# Minibinder designs against TPR repeat-containing protein 08

The target was TPR repeat-containing protein 08 from Rickettsieae, or possibly one domain of it.

Target sequence: MNDLGQYKEAMENFNIAIKYRSDNPEAYYNRGTVLMKLGYIQEAIENYDIAIKYKPNFAENYLEKGISLVSLGQYSKAKENFNLAIKYMPNLIEEYKLTIKKLTEFENFTIAKDYEQKLQILKKYS

Starting binder: MTERERLERRVQSLGNQLRSMKAFLFSDDDDDDEDDERRESRRSIFQALYADVQADYVIALAQL

The predicted pose of the binder on its target:
Amino acid sequence: MNDLGQYKEAMENFNIAIKYRSDNPEAYYNRGTVLMKLGYIQEAIENYDIAIKYKPNFAENYLEKGISLVSLGQYSKAKENFNLAIKYMPNLIEEYKLTIKKLTEFENFTIAKDYEQKLQILKKYS
Amino acid sequence: MTERERLERRVQSLGNQLRSMKAFLFSDDDDDDEDDERRESRRSIFQALYADVQADYVIALAQL
Repeated sequence: MNDLGQYKEAMENFNIAIKYRSDNPEAYYNRGTVLMKLGYIQEAIENYDIAIKYKPNFAENYLEKGISLVSLGQYSKAKENFNLAIKYMPNLIEEYKLTIKKLTEFENFTIAKDYEQKLQILKKYS
Repeated sequence: MTERERLERRVQSLGNQLRSMKAFLFSDDDDDDEDDERRESRRSIFQALYADVQADYVIALAQL
């Protein structure tokens, strides 16, 4: 498997699609998500930090940064970010449970499972 | 089933998920009892989920 070549092509296509909006916090969040899935954990955190700079009350940035920090074994920093996620969305856990239920009702089982895993990590390390 | 066939099925499934989620994002919200803050939180979470599936789709495409 040519992981390096596939990574570069995927990142180039994604970057072209979003680069026209360099101050768009959603774009940096999306880029961080790709990097996290490819195993570039520190680079993902850098992108979540840029997204936080442009939209500091976007709870999901802190959630994903916290999950990334757990994968690096930085549990104290992960807890800090999970607390910030809950600060900016106090009902985060409840809203995630409702979203998982709705996704299951619409038969989006893969997405529901992904969110169940994120919720489990949040509960364990927060 | 071959590795390429598994990848092709995954790409098709992810593409279908993205189309379904996009239609859901543009649907009307009929819940009159839901306040604006909760509605915004739910939309924010769903947009983040869309980004998660979109990342899987882009990565799977690159593997073909």

All structures and binding effects described here were computed, not measured.

## D52Y, A55Q, A62Q

In the starting binder, the first parent sequence, Asp52 on helix 2 formed salt bridges with target Lys37 and Lys118. Binder Ala55 lay against target Thr33, Val34 and Lys37, and Ala62 against Gln6. Together the swaps were predicted to impair binding severely. No reliable pose emerged, perhaps because of lost charge pairing or crowding at position 55.

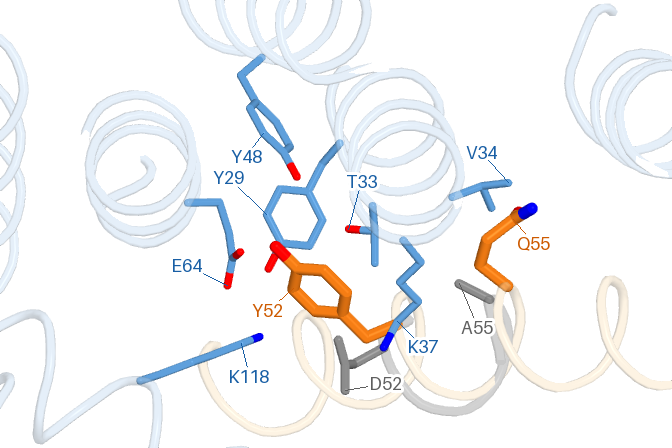
D52Y and A55Q overlaid on the parent pose near target Thr33, Lys37 and Lys118, with old side chains gray, new ones orange and target residues blue. These views use one predicted model apiece and draw its polar contacts as dashes; some don't hold up in repeat predictions, and the text doesn't count them.

## S44R, I45L, A62L

Binder Ser44 and the Ile45 backbone hydrogen-bonded to target Glu60. Ile45 also contacted target Met89, Glu95, Tyr96 and Thr99, while Ala62 met Gln6. The swaps were expected to weaken binding. Arg44 only grazed the target, Leu45 traded target Thr99 for Leu92, and Leu62 moved to target Glu9 and Ala10, suggesting a less favorable seating of the helix.

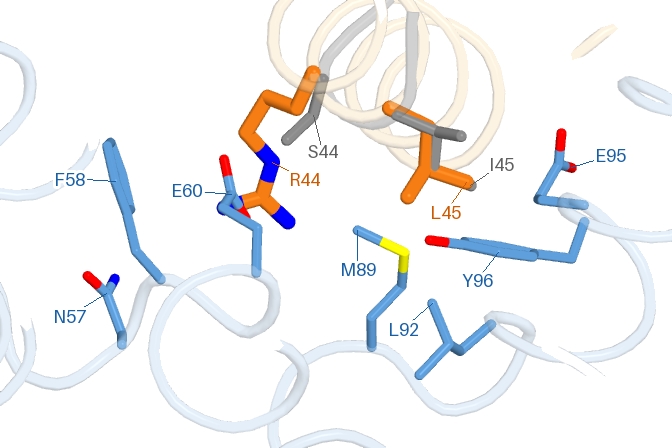
I45L and S44R near target Glu60, Met89 and Tyr96.

## R42Y, A48I, D52F

Binder Arg42 sat near the like-charged target Lys102, Ala48 against Tyr29 and Glu60, and Asp52 by Lys37 and Lys118. The variant behaved in the prediction as a badly compromised binder. It could not be placed reliably, possibly owing to bulk at 48 or the missing carboxylate at 52.

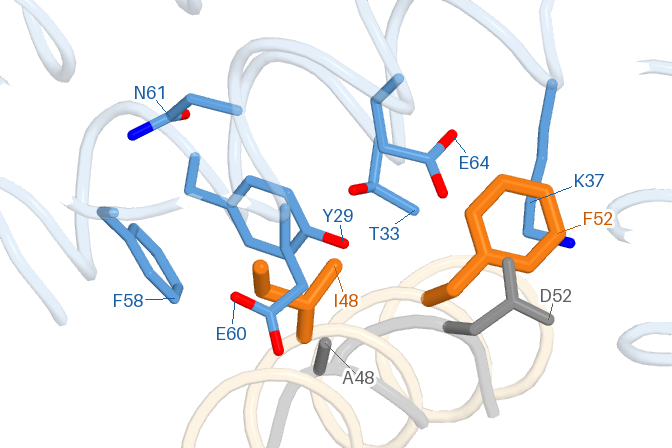
D52F and A48I overlaid on the parent pose near target Tyr29, Lys37 and Glu60.

## A48V, A55L, A62Q

These binder alanines faced target Tyr29, Val34 and Gln6, respectively. Replacing them greatly impaired predicted binding. The design had no dependable pose, and larger side chains may have held helix 2 away from the target.

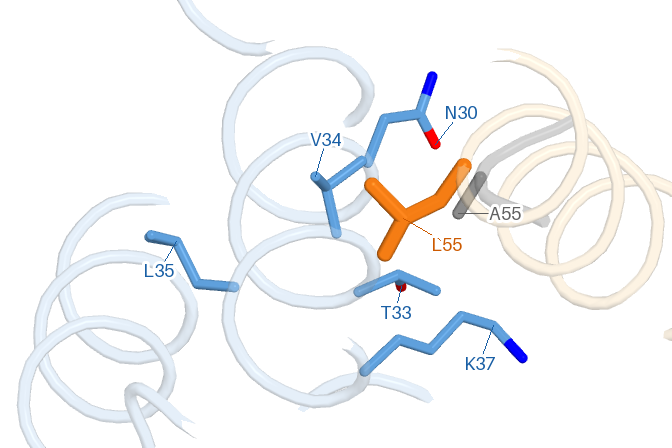
A55L overlaid on the parent pose near target Thr33, Val34 and Lys37.

## I45S, L49I, D52G

Binder Ile45 covered the patch around target Tyr96, Leu49 met Leu103 and Tyr115, and Asp52 paired with Lys37 and Lys118. The swaps were expected to weaken binding sharply. No clear pose remained, plausibly because serine gave up hydrophobic surface and glycine both removed a charge and loosened the helix.

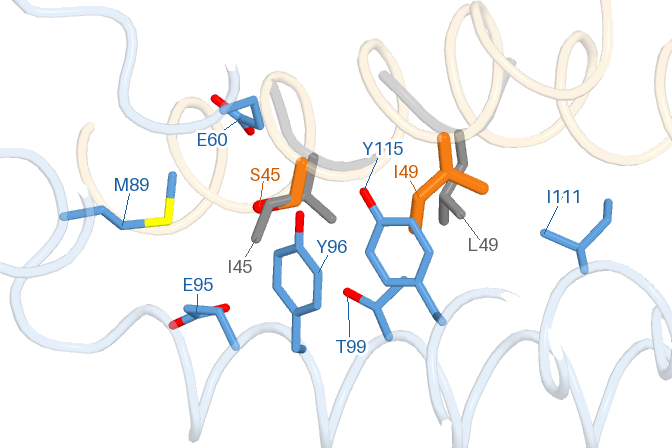
I45S and L49I overlaid on the parent pose near target Met89, Tyr96 and Tyr115.

## I45F, D56E

Binder Ile45 nestled against target Met89 and Tyr96, and Asp56 formed a salt bridge with target Lys37. The variant was modelled as a much poorer binder. Its placement was uncertain, but since both swaps kept their chemical class, size or shape may have been responsible.

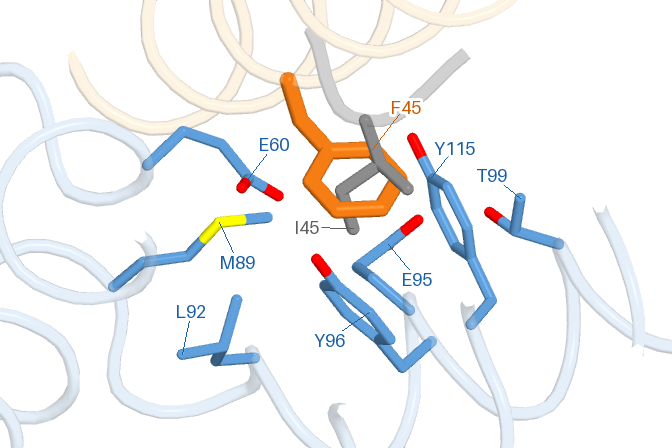
I45F near target Met89, Tyr96 and Thr99.

## R42F, S44T, A48E

Binder Arg42 lay near target Lys102, while Ser44 and Ala48 both contacted target Glu60. These swaps cost a great deal of predicted affinity. No trustworthy pose resulted; a glutamate at 48 could have both crowded and repelled target Glu60.

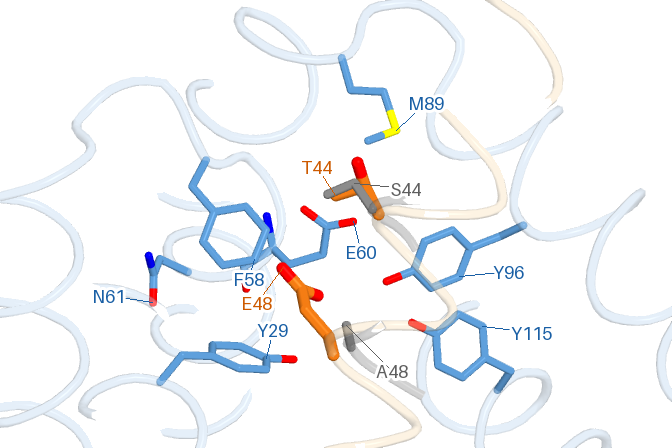
A48E and S44T overlaid on the parent pose near target Tyr29, Phe58 and Glu60.

## R38N, F46N, A51R

Binder Arg38 formed a salt bridge with target Glu95, Ala51 rested on target Tyr29, and Phe46 had no stable target contact. Binding was expected to be far weaker. With no settled pose the cause was unclear, though Arg51 may have been too large, or Phe46 may have supported the binder's fold.

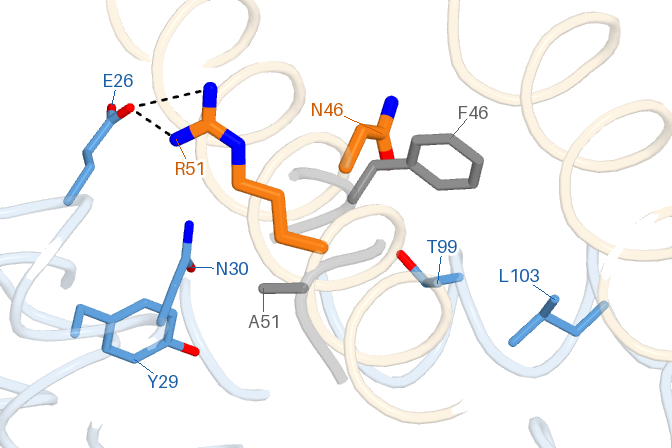
A51R and F46N with target Tyr29, Thr99 and Leu103.

## M21I, L49M

Binder Met21 on helix 1 had no lasting target contact, and Leu49 touched target Leu103 and Tyr115. The pair was predicted to improve binding, and this design became the parent sequence. Met49 kept those partners, reached target Ile111 and added a backbone hydrogen bond with Tyr115, while Ile21 brushed Ile111. Flexible methionine may have fitted this hydrophobic patch better, though neither swap was tried alone.

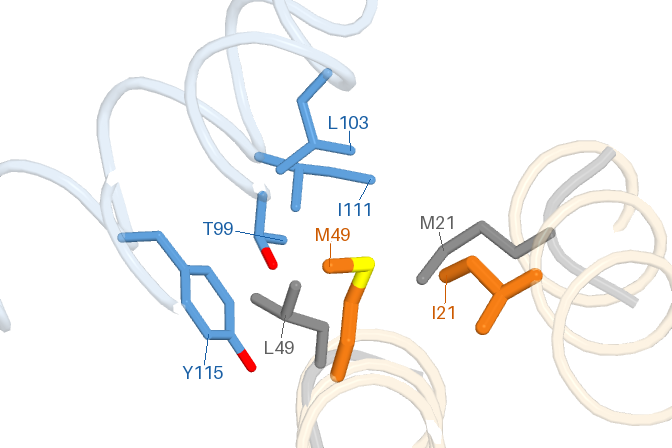
L49M and M21I near target Leu103, Ile111 and Tyr115.

## S27D, Q47K, V58L

Binder Val58 now touched target Phe14, while Ser27 and Gln47 had no regular partners. In the prediction, the variant behaved much like the parent sequence, which was retained. Leu58 stayed on Phe14 and Lys47 formed a salt bridge with target Glu26. Lost packing elsewhere, including Met49 against target Ile111, may have offset any gain.

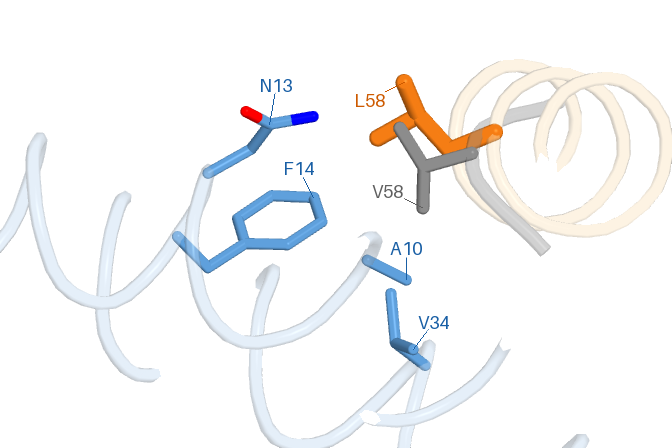
V58L near target Ala10 and Phe14.

## F24I, R38A, V58L

Binder Phe24 on helix 1 leaned on target Lys102, Arg38 paired with Glu95, and Val58 met Phe14. The swaps were expected to improve binding and were carried forward. Ile24 contacted target Lys102, Leu103 and Phe106, and binder Leu25 and Ser27 joined the interface. Ala38 gave up the salt bridge, while Leu58 kept Phe14. Closer seating of helix 1 was a plausible reason, although no swap was isolated.

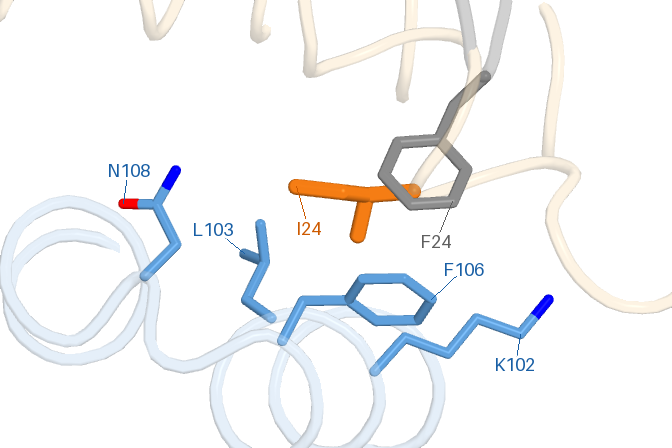
F24I near target Lys102, Leu103 and Phe106, with the old binder overlaid on the new pose.

## S20L, S27D, D30A

Binder Ser27 touched target Phe106, whereas Ser20 and the loop residue Asp30 had no consistent contacts. The swaps were predicted to impair binding. Leu20 only skimmed the target, Asp27 left Phe106, and binder Leu25 lost target Thr99 and Lys102, suggesting that helix 1 had loosened.

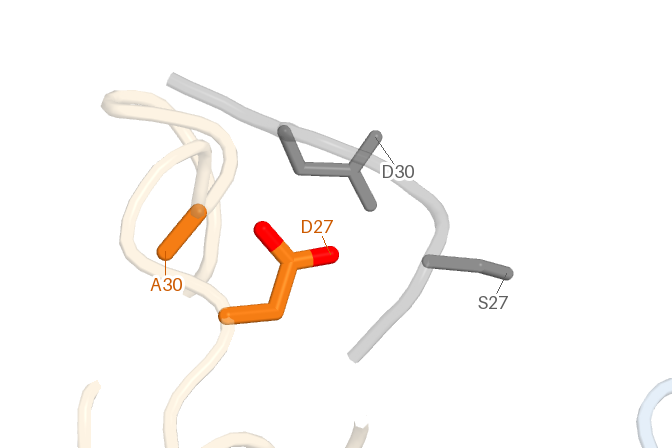
S27D and D30A, with the old binder overlaid on the new pose and no target residue close enough to draw.

## D29E, Q47K

Binder Asp29 lay in the loop without a stable partner, and Gln47 grazed target Glu26 and Phe58. The variant was modelled as a weaker binder. Neither new residue held a contact, and binder Ile24 and Leu25 lost some packing. The local contacts did not explain that shift.

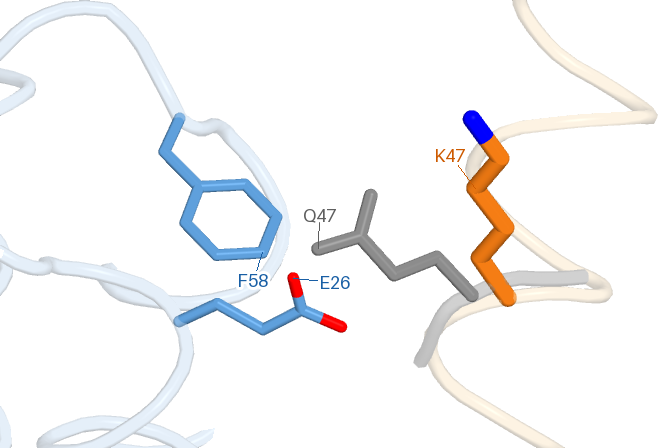
Q47K near target Glu26 and Phe58.

## S20L, Q47K

Binder Ser20 had no persistent target contact, and Gln47 lay at the fringe by target Glu26 and Phe58. The pair was expected to weaken binding. Leu20 found no partner, Lys47 only brushed Glu26, and binder Ile24 lost its packing. That loss may have mattered, but its cause was unclear.

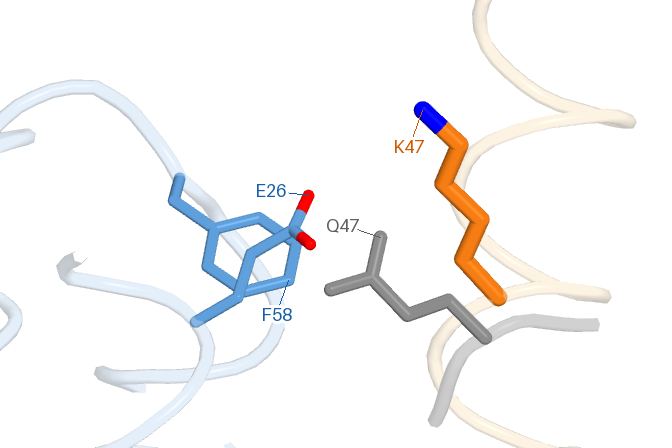
Q47K beside target Glu26 and Phe58.

## E3R, S44Q, L61K

Binder Ser44 now only skimmed target Phe58, Glu60 and Met89, while Glu3 and Leu61 had no steady partners. The swaps were predicted to improve binding, and the design became the parent sequence. Gln44 settled against Phe58 and Met89, while Arg3 and Lys61 remained unengaged. Glutamine's longer reach may have helped, though the other swaps could have contributed indirectly.

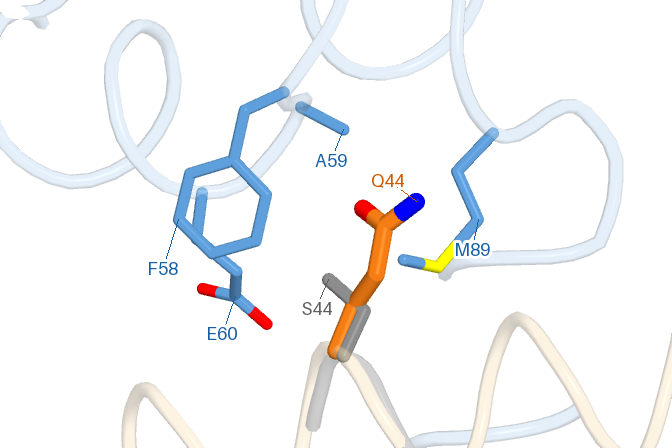
S44Q near target Phe58, Glu60 and Met89.

## I24V, S41R, A48G

Binder Ile24 contacted target Lys102, Leu103 and Phe106, Ser41 hydrogen-bonded to Asn91, and Ala48 met Tyr29 and Glu60. The variant was modelled as a compromised binder. Arg41 added a salt bridge with target Glu95, but Val24, Leu25 and Ser27 on helix 1 disengaged, and Gly48 made only glancing contact. Lost packing seemingly outweighed the new charge pair.

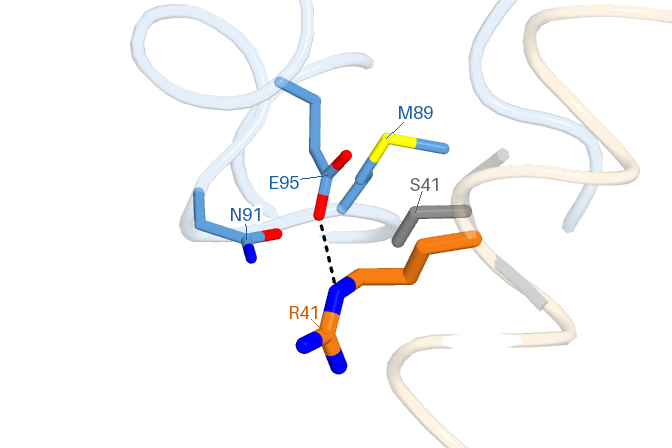
S41R near target Met89, Asn91 and Glu95.

## Q17M, D28Q, L58D

Binder Gln17 touched target Ile111, Asp28 formed a salt bridge with Lys102, and Leu58 covered Ala10 and Phe14. The swaps were expected to weaken binding greatly. Met17 kept Ile111, but Gln28 lost the salt bridge, Asp58 scarcely reached Phe14, and binder Leu25 came away. Both the broken charge pair and a carboxylate facing a nonpolar patch were plausible causes.

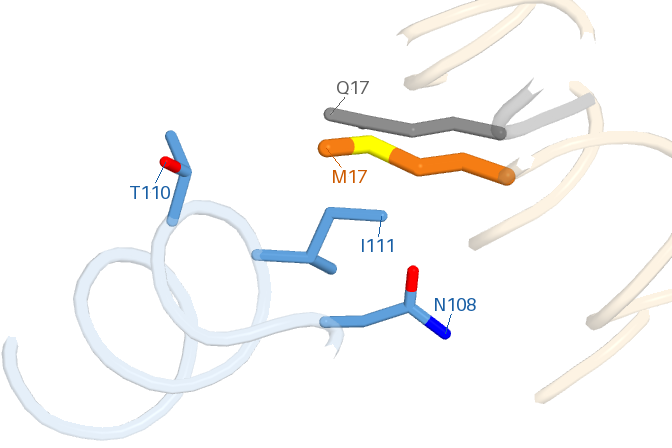
Q17M near target Asn108, Thr110 and Ile111.

## Final design: E3R, M21I, F24I, R38A, S44Q, L49M, V58L, L61K

The best design was the one that added E3R, S44Q and L61K. It was predicted to bind far better than the starting binder, with a confidently modelled interface.

Final sequence: MTRRERLERRVQSLGNQLRSIKAILFSDDDDDDEDDEARESRRQIFQAMYADVQADYLIAKAQL

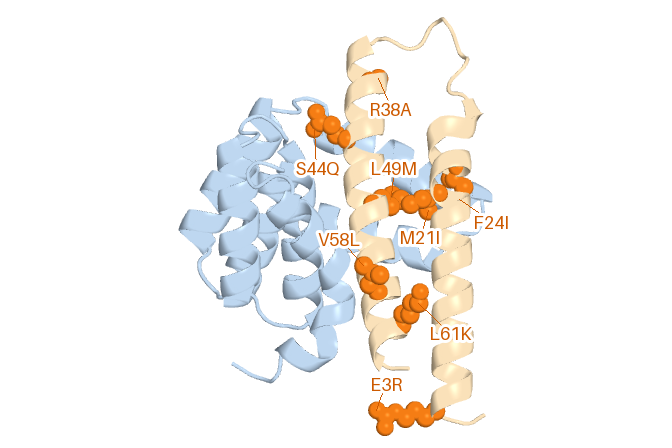
The final complex, with the target pale blue, the binder pale orange and side chains changed from the start as orange spheres.

## What the predictions favored

Binder helix 2 carried most of the interface. The predictions favored hydrophobic Ile45 against target Met89 and Tyr96, flexible Met49 against Leu103, Ile111 and Tyr115, and a nonpolar residue at 58 against Phe14. The best design also kept small alanines at 48, 51 and 55 and aspartates at 52 and 56 facing target Lys37, and it placed a neutral glutamine at 44. On helix 1, the favored arrangement had Ile24 and Leu25 packed along the target helix from Thr99 to Phe106, with Asp28 paired to target Lys102.

Designs were predicted to bind worse when they enlarged those alanines, replaced Ile45 or Asp52, put a charge at 58, or loosened the packing around Ile24. Because every swap came with others, these cautions applied to combinations and did not establish the effect of any single residue.